Antibody mutations against a Chitinophagaceae DUF3630 family protein

Target, a DUF3630 family protein: MQTKNGYPEVVLAAPCESSFFYTTADWLRHEIGISFCNKEKQQNSIYWKFYFGTGIIVLKYDPSTGISLCPAQFANATIEEKAAFKMLTDTMEKANVLIS

Starting antibody Fv, numbered sequentially along each chain: VH: QVQLVQSGAEVKKPGASVKVSCKASGYTFTNITINWVRQATGQGLEWMGWMNPNKGETGYAQKFQGRVTMTRNTSISTAYMELSSLRSEDTAVYYCARVYVEFRGRIILALDVWGQGTTVTVSS VL: QSVLTQPPSVSAAPGQKVTISCSGSSSLIEDGSVYWYQQLPGTAPKLLIYSDSNRPSGIPDRFSGSKSGTSATLGITGLQTGDEADYYCGTLPSDSDEAWVFGGGTKLTVL

Here is the predicted structure of the unmutated complex.
Amino acid sequence: MQTKNGYPEVVLAAPCESSFFYTTADWLRHEIGISFCNKEKQQNSIYWKFYFGTGIIVLKYDPSTGISLCPAQFANATIEEKAAFKMLTDTMEKANVLIS
Amino acid sequence: QVQLVQSGAEVKKPGASVKVSCKASGYTFTNITINWVRQATGQGLEWMGWMNPNKGETGYAQKFQGRVTMTRNTSISTAYMELSSLRSEDTAVYYCARVYVEFRGRIILALDVWGQGTTVTVSS
Amino acid sequence: QSVLTQPPSVSAAPGQKVTISCSGSSSLIEDGSVYWYQQLPGTAPKLLIYSDSNRPSGIPDRFSGSKSGTSATLGITGLQTGDEADYYCGTLPSDSDEAWVFGGGTKLTVL
């Protein structure tokens, strides 16, 4: 689950309406138990960050690319941050909510 | 058939407590969070809190914090809501509702199935 | 308490179309997920619309939902006397870790 840019990214949904970003966020809060610490909206894109283990992860929305997760520091994520990201995505894969 | 069946009507005096039950059938009870919502006569819907039956975790609306307790008994697929220190303004119909979750390339959430409601009357 | 605003009542004749509005803050509507519920007299609420505009299985397509800015709309066409009910909007707001927020409800009368 590493992109061509050298950081991991996991797709949760193909292009869709933004209302599904908010249901995805709610699912993360209640089923995974995370809390969002930074919420940004830029034009039609949404970037919500949360702590998971020792890392900061961003839930991203873009109407052209859909909904995804990645480490907030992208290519600069530490080994520990990438491990925390993998723990999260493994949990979500078991819940059958990942596309790829 | 997915169904939530609630306990019968209650009449209580101010200061008492009431415990409403909500029995689930037709799905795996521990997989789906139960919400409690009340409705005073001629009024709208008011969210009270949620309870996750798997681990028994809860989250309460701030208005009810300290007066409400939401529990479950997984062996009989039943959720409970207890409201203490009752006042006349607690007179309402109390509903349980489940949060349906489905994945079809995106996460769908909804309060899709509601219990029939339990009328609680608080009068002196 | 609830900050979702609905008209208290609407009415129309059988066969006509009616719309019911729901307005609120950006965090409740624009940046949230909007739901609609039907409550027939003496019954529990029933889900009509989820995630702004989607119908659960079994809900006829004469019920529709839409959202624009801080306003959401339930549309009902081909009104039937059996549609006489209270209608509630609800949201999963973006600025809260709690859960459901509901509108005050709209009474639909079919004359």
């Amino acid at each position: 689950m590493q992109t061509k840019n050298g950081y991991p990214e996991v797709v949760l949904a193909a292009p869709c309406e933004s209302s599904f970003f908010y249901t995805t966020a709610d699912w993360l809060r209640h089923e995974i138990g995370i809390s969002f610490c930074n919420k940004e909206k830029q034009q039609n894109s949404i970037y919500w960050k949360f702590y998971f283990g020792t890392g900061i992860i961003v839930l991203k929305y873009d109407p052209s690319t859909g909904i995804s997760l990645c480490p907030a520091q992208f290519a600069n994520a530490t080994i520990e941050e990438k491990a925390a990201f993998k723990m999260l995505t493994d949990t979500m894969e078991k819940a059958n909510v990942l596309i790829s | 058939q997915v169904q939530l069946v609630q306990s019968g009507a209650e009449v209580k005096k101010p200061g008492a407590s009431v415990k409403v039950s909500c029995k689930a059938s037709g799905y795996t009870f521990t997989n789906i969070t139960i919400n409690w919502v009340r409705q005073a006569t001629g009024q709208g819907l008011e969210w009270m809190g949620w309870m996750n039956p798997n681990k028994g975790e809860t989250g309460y609306a701030q208005k009810f914090q300290g007066r409400v307790t939401m529990t479950r008994n997984t062996s009989i697929s039943t959720a409970y809501m207890e409201l203490s220190s009752l006042r006349s303004e607690d007179t309402a119909v109390y509903y349980c509702a489940r949060v349906y979750v489905e994945f079809r390339g995106r996460i769908i959430l909804a309060l899709d199935v509601w219990g029939q409601g339990t009328t609680v009357t608080v009068s002196s | 308490q609830s900050v979702l605003t609905q008209p208290p009542s609407v009415s129309a004749a059988p066969g006509q179309k009616v719309t019911i509005s729901c307005s609120g803050s950006s965090s409740l509507i624009e940046d949230g997920s909007v739901y609609w519920y039907q409550q027939l007299p003496g019954t529990a609420p029933k889900l009509l619309i989820y995630s702004d505009s989607n119908r659960p299985s079994g809900i006829p397509d004469r019920f529709s939902g839409s959202k624009s800015g801080t306003s959401a709309t339930l549309g009902i066409t081909g009104l039937q006397t059996g549609d006489e009910a209270d209608y509630y909007c609800g949201t999963l707001p973006s600025d809260s870790d709690e859960a459901w927020v509901f509108g005050g409800g709209t009474k639909l009368t079919v004359l």

All structures and binding outcomes here are computed predictions, not measurements.

Q: Round 1 tries heavy Y100N+L109E. In CDR-H3, Y100 has no consistent target partner, while L109 rests against target T23 and D26. Which is predicted to bind more tightly, this variant or the starting design?

A: The starting design, by far, so it remains the running best. The variant cannot be placed reliably on the target. Glutamate may be repelled by target D26, though losing the tyrosine could also unsettle the loop.

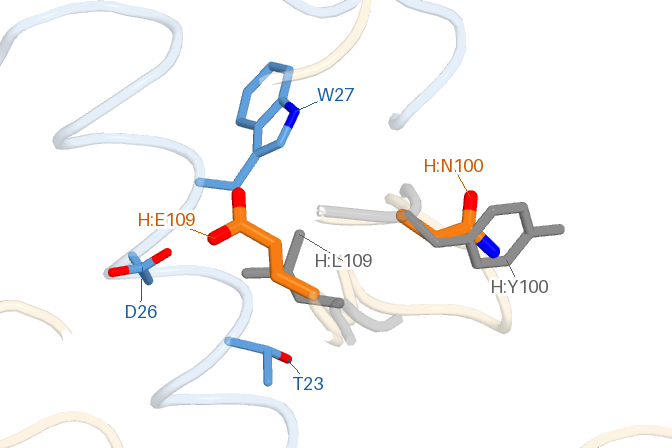
Heavy Y100N+L109E overlaid on the earlier pose near target T23, D26 and W27, with old side chains gray, new ones orange and target residues blue. Each close-up shows one of several predicted models, with close polar atoms joined by dashes; only those that persist from model to model count as bonds in the text.

Q: Heavy R106 contacts target F20, and heavy I107 meets target T24 and W27, with a backbone hydrogen bond to T23. How does heavy R106G+I107K compare with the running best?

A: It probably underperforms by a wide margin, and no dependable binding pose emerges. Glycine removes a contacting side chain and lysine brings charge to a largely nonpolar patch; either could be responsible.

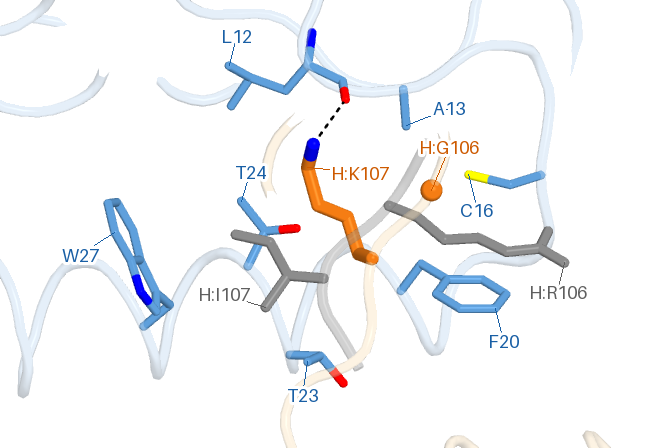
Heavy R106G+I107K with target residues including F20, T23, T24 and W27.

Q: Light L92, in CDR-L3, grazes target T23 and D26. Verdict on light L92Y?

A: Predicted to be strongly detrimental. The variant's placement is uncertain, but a tyrosine ring may be too large for the space beside this target helix.

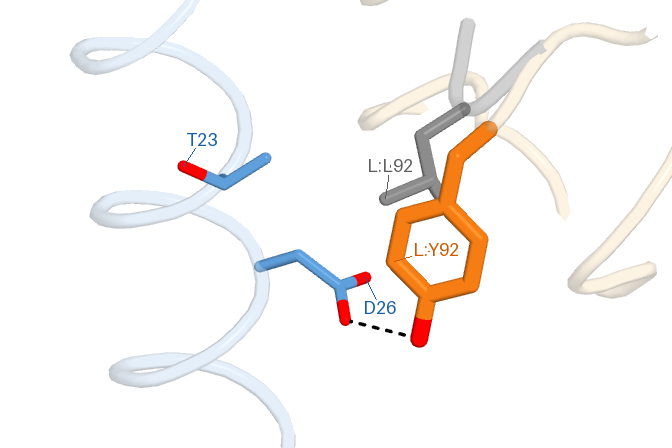
Light L92Y beside target T23 and D26.

Q: Light S51, in CDR-L2, lies against target F20. Compare light S51P with the running best: which is expected to bind more tightly?

A: The running best. The variant has no trustworthy pose. Proline removes a hydroxyl and constrains the backbone, which may spoil the loop's fit.

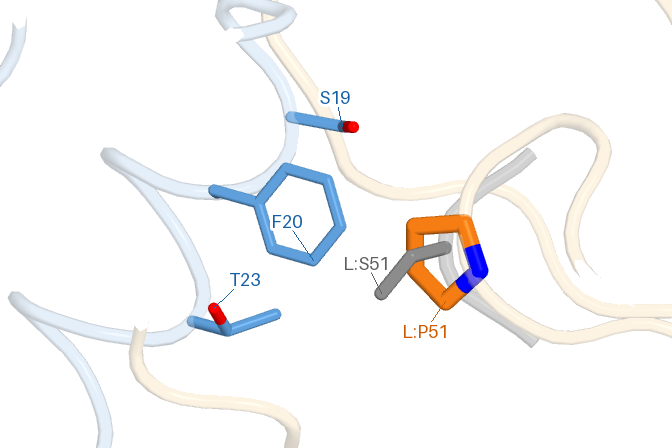
Light S51P with target S19, F20 and T23.

Q: Heavy A110, in CDR-H3, makes no lasting target contact, and light D95, in CDR-L3, only brushes target K39. How does heavy A110Y + light D95N affect the binder?

A: It probably outperforms the running best by a large margin, and both mutations are carried forward. Heavy Y110 still lacks a regular partner and light N95 still brushes K39, so their own contacts do not explain the gain. Elsewhere, heavy V101 now meets target W27 and light L92 settles against target T23. This suggests an indirect effect on loop shape, from either mutation or both.

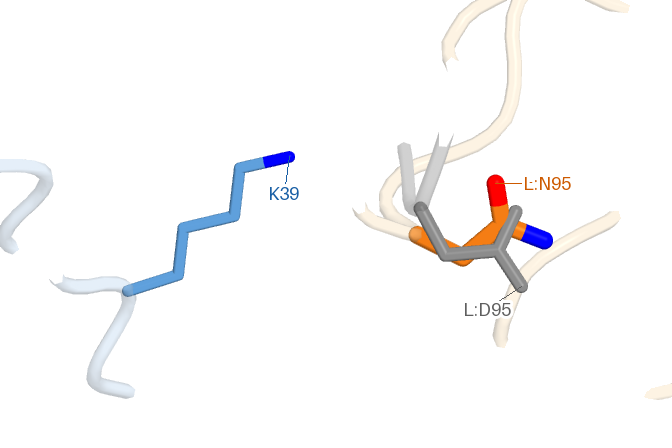
Light D95N beside target K39.

Q: Light G32, in CDR-L1, sits just within reach of target S19 and Y22. Verdict on light G32R?

A: Strongly detrimental in the prediction, with no convincing pose. There may be no room for a long side chain here, or the loop may need glycine's backbone freedom.

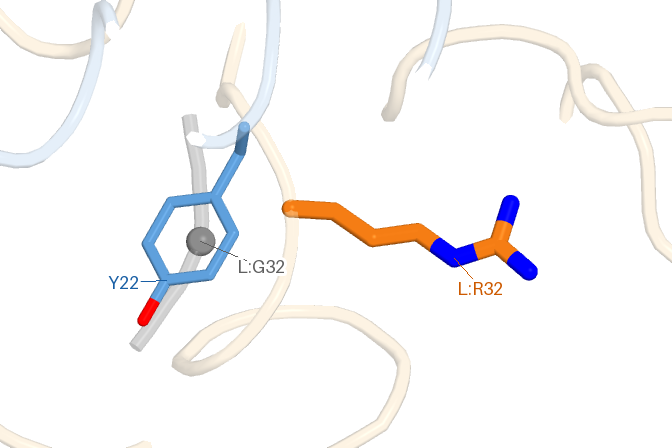
Light G32R beside target Y22.

Q: In the running best, light S51 contacts target F20 and makes a backbone hydrogen bond to target S19. Which is predicted to bind more tightly, that design or light S51D?

A: The running best, by far. The variant adopts another pose, in which D51 has no consistent target contact. A charged group is costly to bury, and this spot seems to suit small, neutral serine.

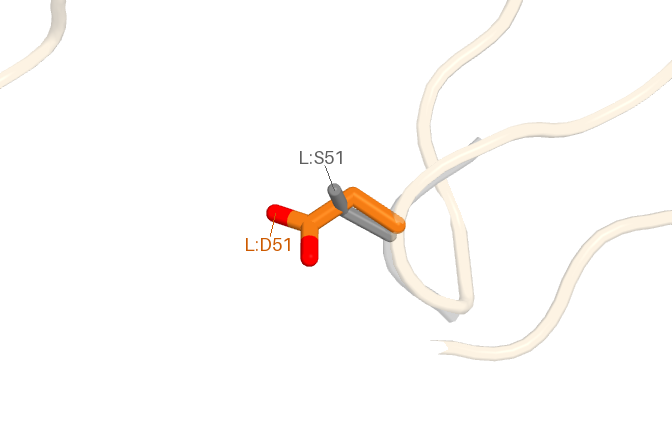
Light S51D, with the old binder overlaid on the new pose and no target residue near enough to draw.

Q: Heavy F103, in CDR-H3, leans on target W27 and V97. How does heavy F103S compare with the running best?

A: It probably underperforms. Serine keeps the V97 contact and hydrogen-bonds to the backbone of target N96, but leaves W27. Heavy I107 gains packing against target T23, while light L92 loses it against target D26. The new bond apparently does not repay the lost aromatic surface.

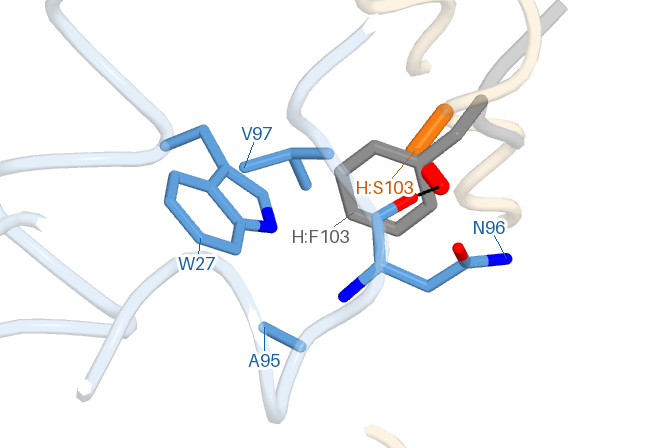
Heavy F103S with target W27, A95, N96 and V97.

Q: Round 9 returns to the light-chain glycine that skims target S19 and Y22. Verdict on light G32I?

A: Expected to be highly detrimental, and the binding geometry is unresolved. A nonpolar residue fares poorly just as a charged one does, pointing to size or backbone shape as the cause.

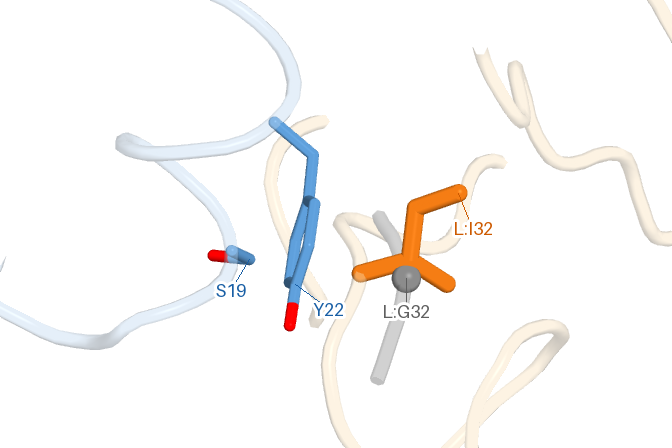
Light G32I overlaid on the earlier pose beside target S19 and Y22.

Q: Light D31 lies against target K41 and forms a salt bridge with it, while light G32 grazes target S19 and Y22. Compare light D31K+G32P with the running best: which is modelled as the tighter binder?

A: The running best, by a wide margin. The variant cannot be positioned with confidence. Lysine would turn attraction to K41 into repulsion, and proline would stiffen the loop, but this round does not separate the two.

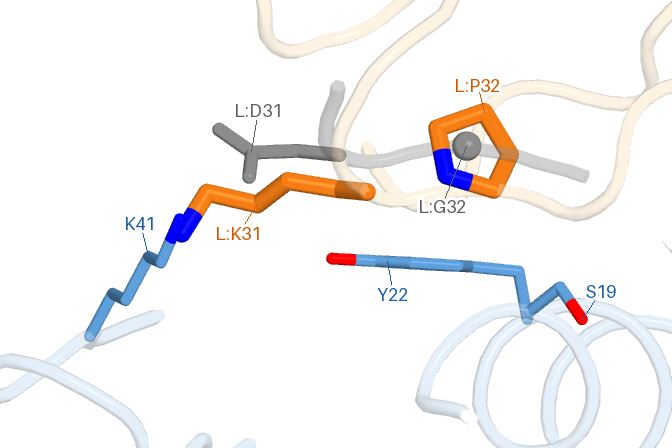
Light D31K+G32P overlaid on the earlier pose with target S19, Y22 and K41.

Q: Light G32W puts tryptophan in place of the same glycine near target S19 and Y22. How does it affect the binder?

A: It probably falls far below the running best, again without a reliable pose. Every replacement tried adds bulk and restricts the backbone, so this position plausibly needs glycine itself.

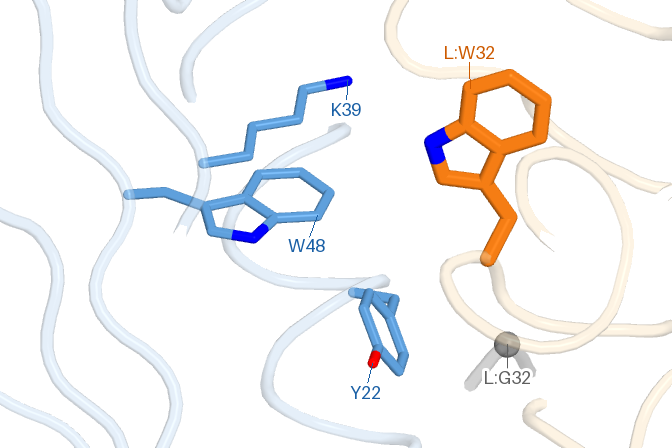
Light G32W with target Y22, K39 and W48.

Q: Light S33, also in CDR-L1, touches target S19. Verdict on light S33T?

A: Predicted to be detrimental. Threonine keeps S19 and adds target Y22 and T23. Heavy N31 gains contact and a hydrogen bond with target L98, and heavy V101 reaches target I99. However, heavy F103 loses target W27 and V97, and light L92 loses target T23. The extra methyl group may shift the interface, so that local gains cost more elsewhere.

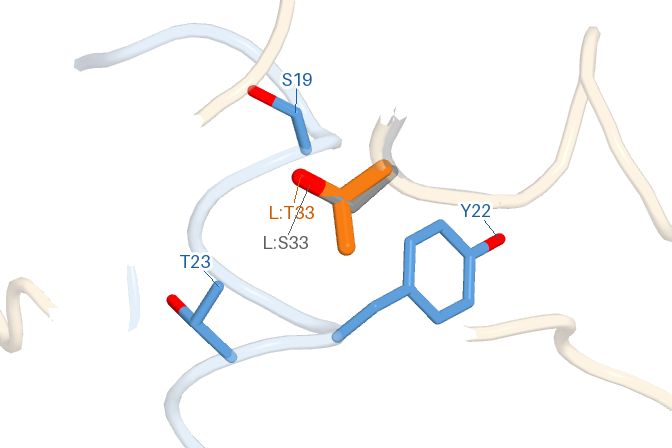
Light S33T with target S19, Y22 and T23.

Q: Light L92 contacts target T23 and D26. Light S94 meets target Y22 and W48, with a backbone hydrogen bond to K39. Which is predicted to bind more tightly, light L92I+S94W or the running best?

A: The variant, which becomes the running best. Both positions keep their contacts; I92 adds target Y22, and W94 spreads over target K39, K41 and I46. Heavy T33 gains contact and a hydrogen bond with target H30, and light S33 bonds to the backbone of target S19. Tryptophan likely suits this strand surface of nonpolar groups and lysine stems, although neither mutation is tested alone.

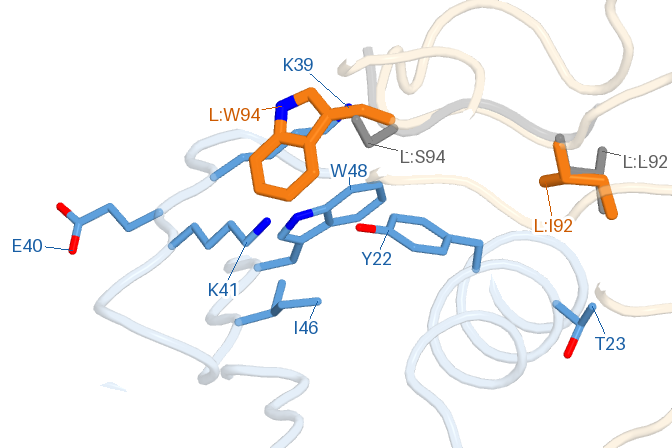
Light L92I+S94W with target residues including Y22, K39, K41, I46 and W48.

Q: Heavy G105, in CDR-H3, lightly touches target L12, A13, A14 and I99. Light D52, in CDR-L2, sits near target E17, which is also negative. How does heavy G105W + light D52K compare with the running best?

A: It probably underperforms severely, and its pose is uncertain. Lysine should ease the repulsion from E17, but tryptophan may crowd the heavy loop, or the aspartate may have a useful role of its own.

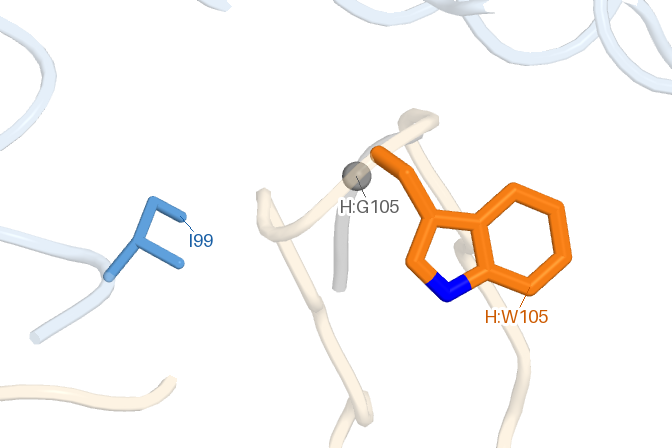
Heavy G105W beside target I99.

Q: Heavy R106 rests on target F20. Light W94 covers target Y22, K39, K41, I46 and W48, with a backbone hydrogen bond to K39. Verdict on heavy R106G + light W94S?

A: Computed to be strongly detrimental. G106 merely skims target L12 and A13, and S94 retains only Y22, W48 and the backbone bond. Light Y50 picks up target F20, among other gains, but heavy T33 and light S33 lose their hydrogen bonds and heavy I107 leaves target V97. Removing two large contacting side chains likely explains the drop, in unknown shares.

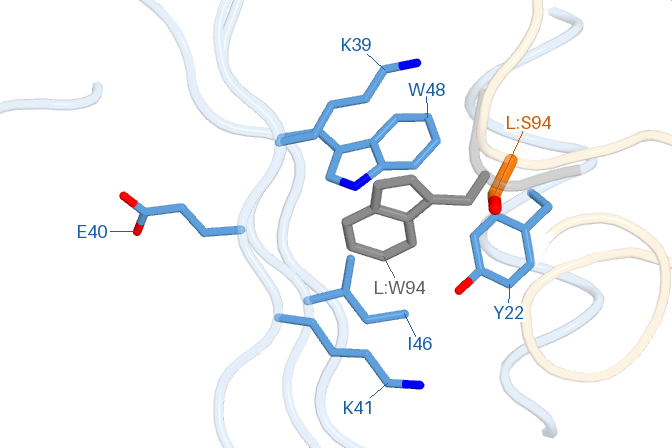
Light W94S with target residues including Y22, K39, K41, I46 and W48.

Q: Light S33 touches target S19 and hydrogen-bonds to its backbone, while light S51 contacts target F20. Compare light S33Y+S51F with the running best: which is expected to bind more tightly?

A: The running best, by far. The variant sits differently, with Y33 just reaching target A14 and F51 lacking a regular partner. Two aromatic rings probably cannot fit where the serines approach the helix.

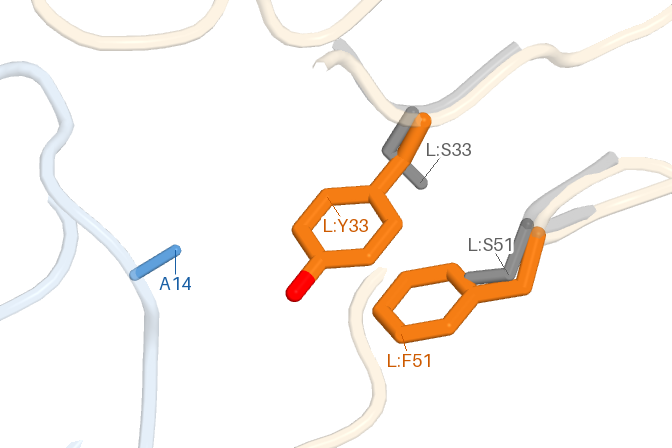
Light S33Y+S51F with target A14, the old binder overlaid on the new pose.

Q: Heavy R106 contacts target F20, and light D52 lies near target E17. How does heavy R106A + light D52R affect the binder?

A: It probably underperforms the running best greatly, with no dependable pose. Alanine may be too short to reach F20. That fits the other R106 replacements, though each comes with a second mutation that could share the blame.

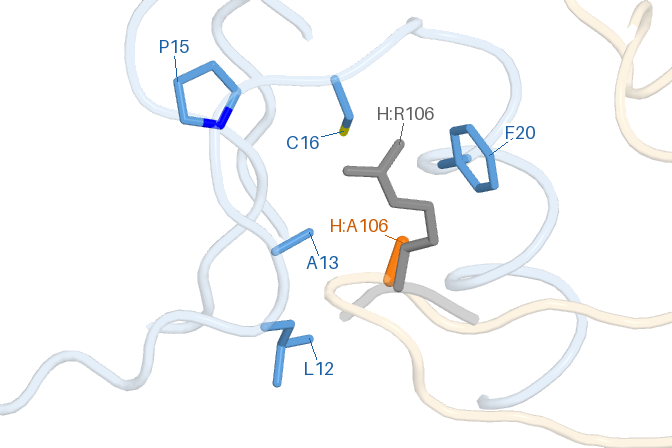
Heavy R106A with target L12, A13, P15, C16 and F20.

Q: Heavy E57, in CDR-H2, has no persistent contact with the target. Verdict on heavy E57F?

A: Predicted to be beneficial, and the mutation is kept. F57 lies against target I32 and G33 at the end of a helix. Its ring probably suits this nonpolar spot better than a charged glutamate does.

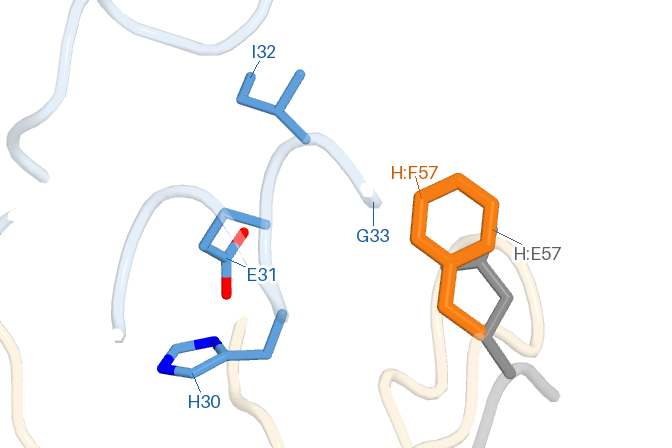
Heavy E57F with target H30, E31, I32 and G33.

The best design overall carries heavy E57F+A110Y and light L92I+S94W+D95N. It is predicted to bind far better than the start, with a confidently modelled interface.

Its sequence: VH: QVQLVQSGAEVKKPGASVKVSCKASGYTFTNITINWVRQATGQGLEWMGWMNPNKGFTGYAQKFQGRVTMTRNTSISTAYMELSSLRSEDTAVYYCARVYVEFRGRIILYLDVWGQGTTVTVSS VL: QSVLTQPPSVSAAPGQKVTISCSGSSSLIEDGSVYWYQQLPGTAPKLLIYSDSNRPSGIPDRFSGSKSGTSATLGITGLQTGDEADYYCGTIPWNSDEAWVFGGGTKLTVL

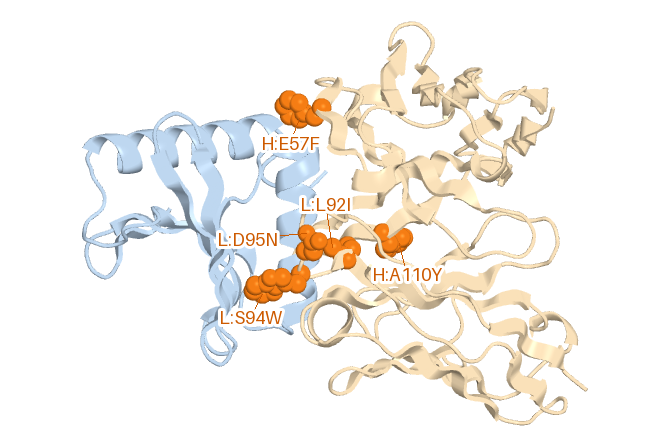
The final complex, with the target pale blue, the binder pale orange and side chains that differ from the start as orange spheres.

The predictions favor nonpolar coverage of the target's helical face: heavy V101, I107 and L109 around target T23 to W27, light I92 against target Y22, T23 and D26, and aromatic heavy W50 and F57 along target R29 to G33. They also favor an aromatic at heavy 103, by target I99, and, on evidence from paired mutations, a long arginine at heavy 106 against target F20 and tryptophan at light 94 over the strands. Heavy Y110 and light N95 are favored together despite little direct contact.

Polar groups complete the modelled interface. Acidic light D31 pairs with target K41, heavy T33 and N52 hydrogen-bond to target H30, and light S96 bonds to target R29 and K39. Near target S19 and F20, the predictions favor small residues: glycine at light 32 and serine at light 33 and 51.

They disfavor added bulk at those small positions, proline or aspartate at light 51, tyrosine at light 92, and the tested pairs that put charge at heavy 107 or 109 or reverse it at light 31 or 52. Light D52 hydrogen-bonds to target S19 in the final model, so it may be worth keeping despite the like charge nearby.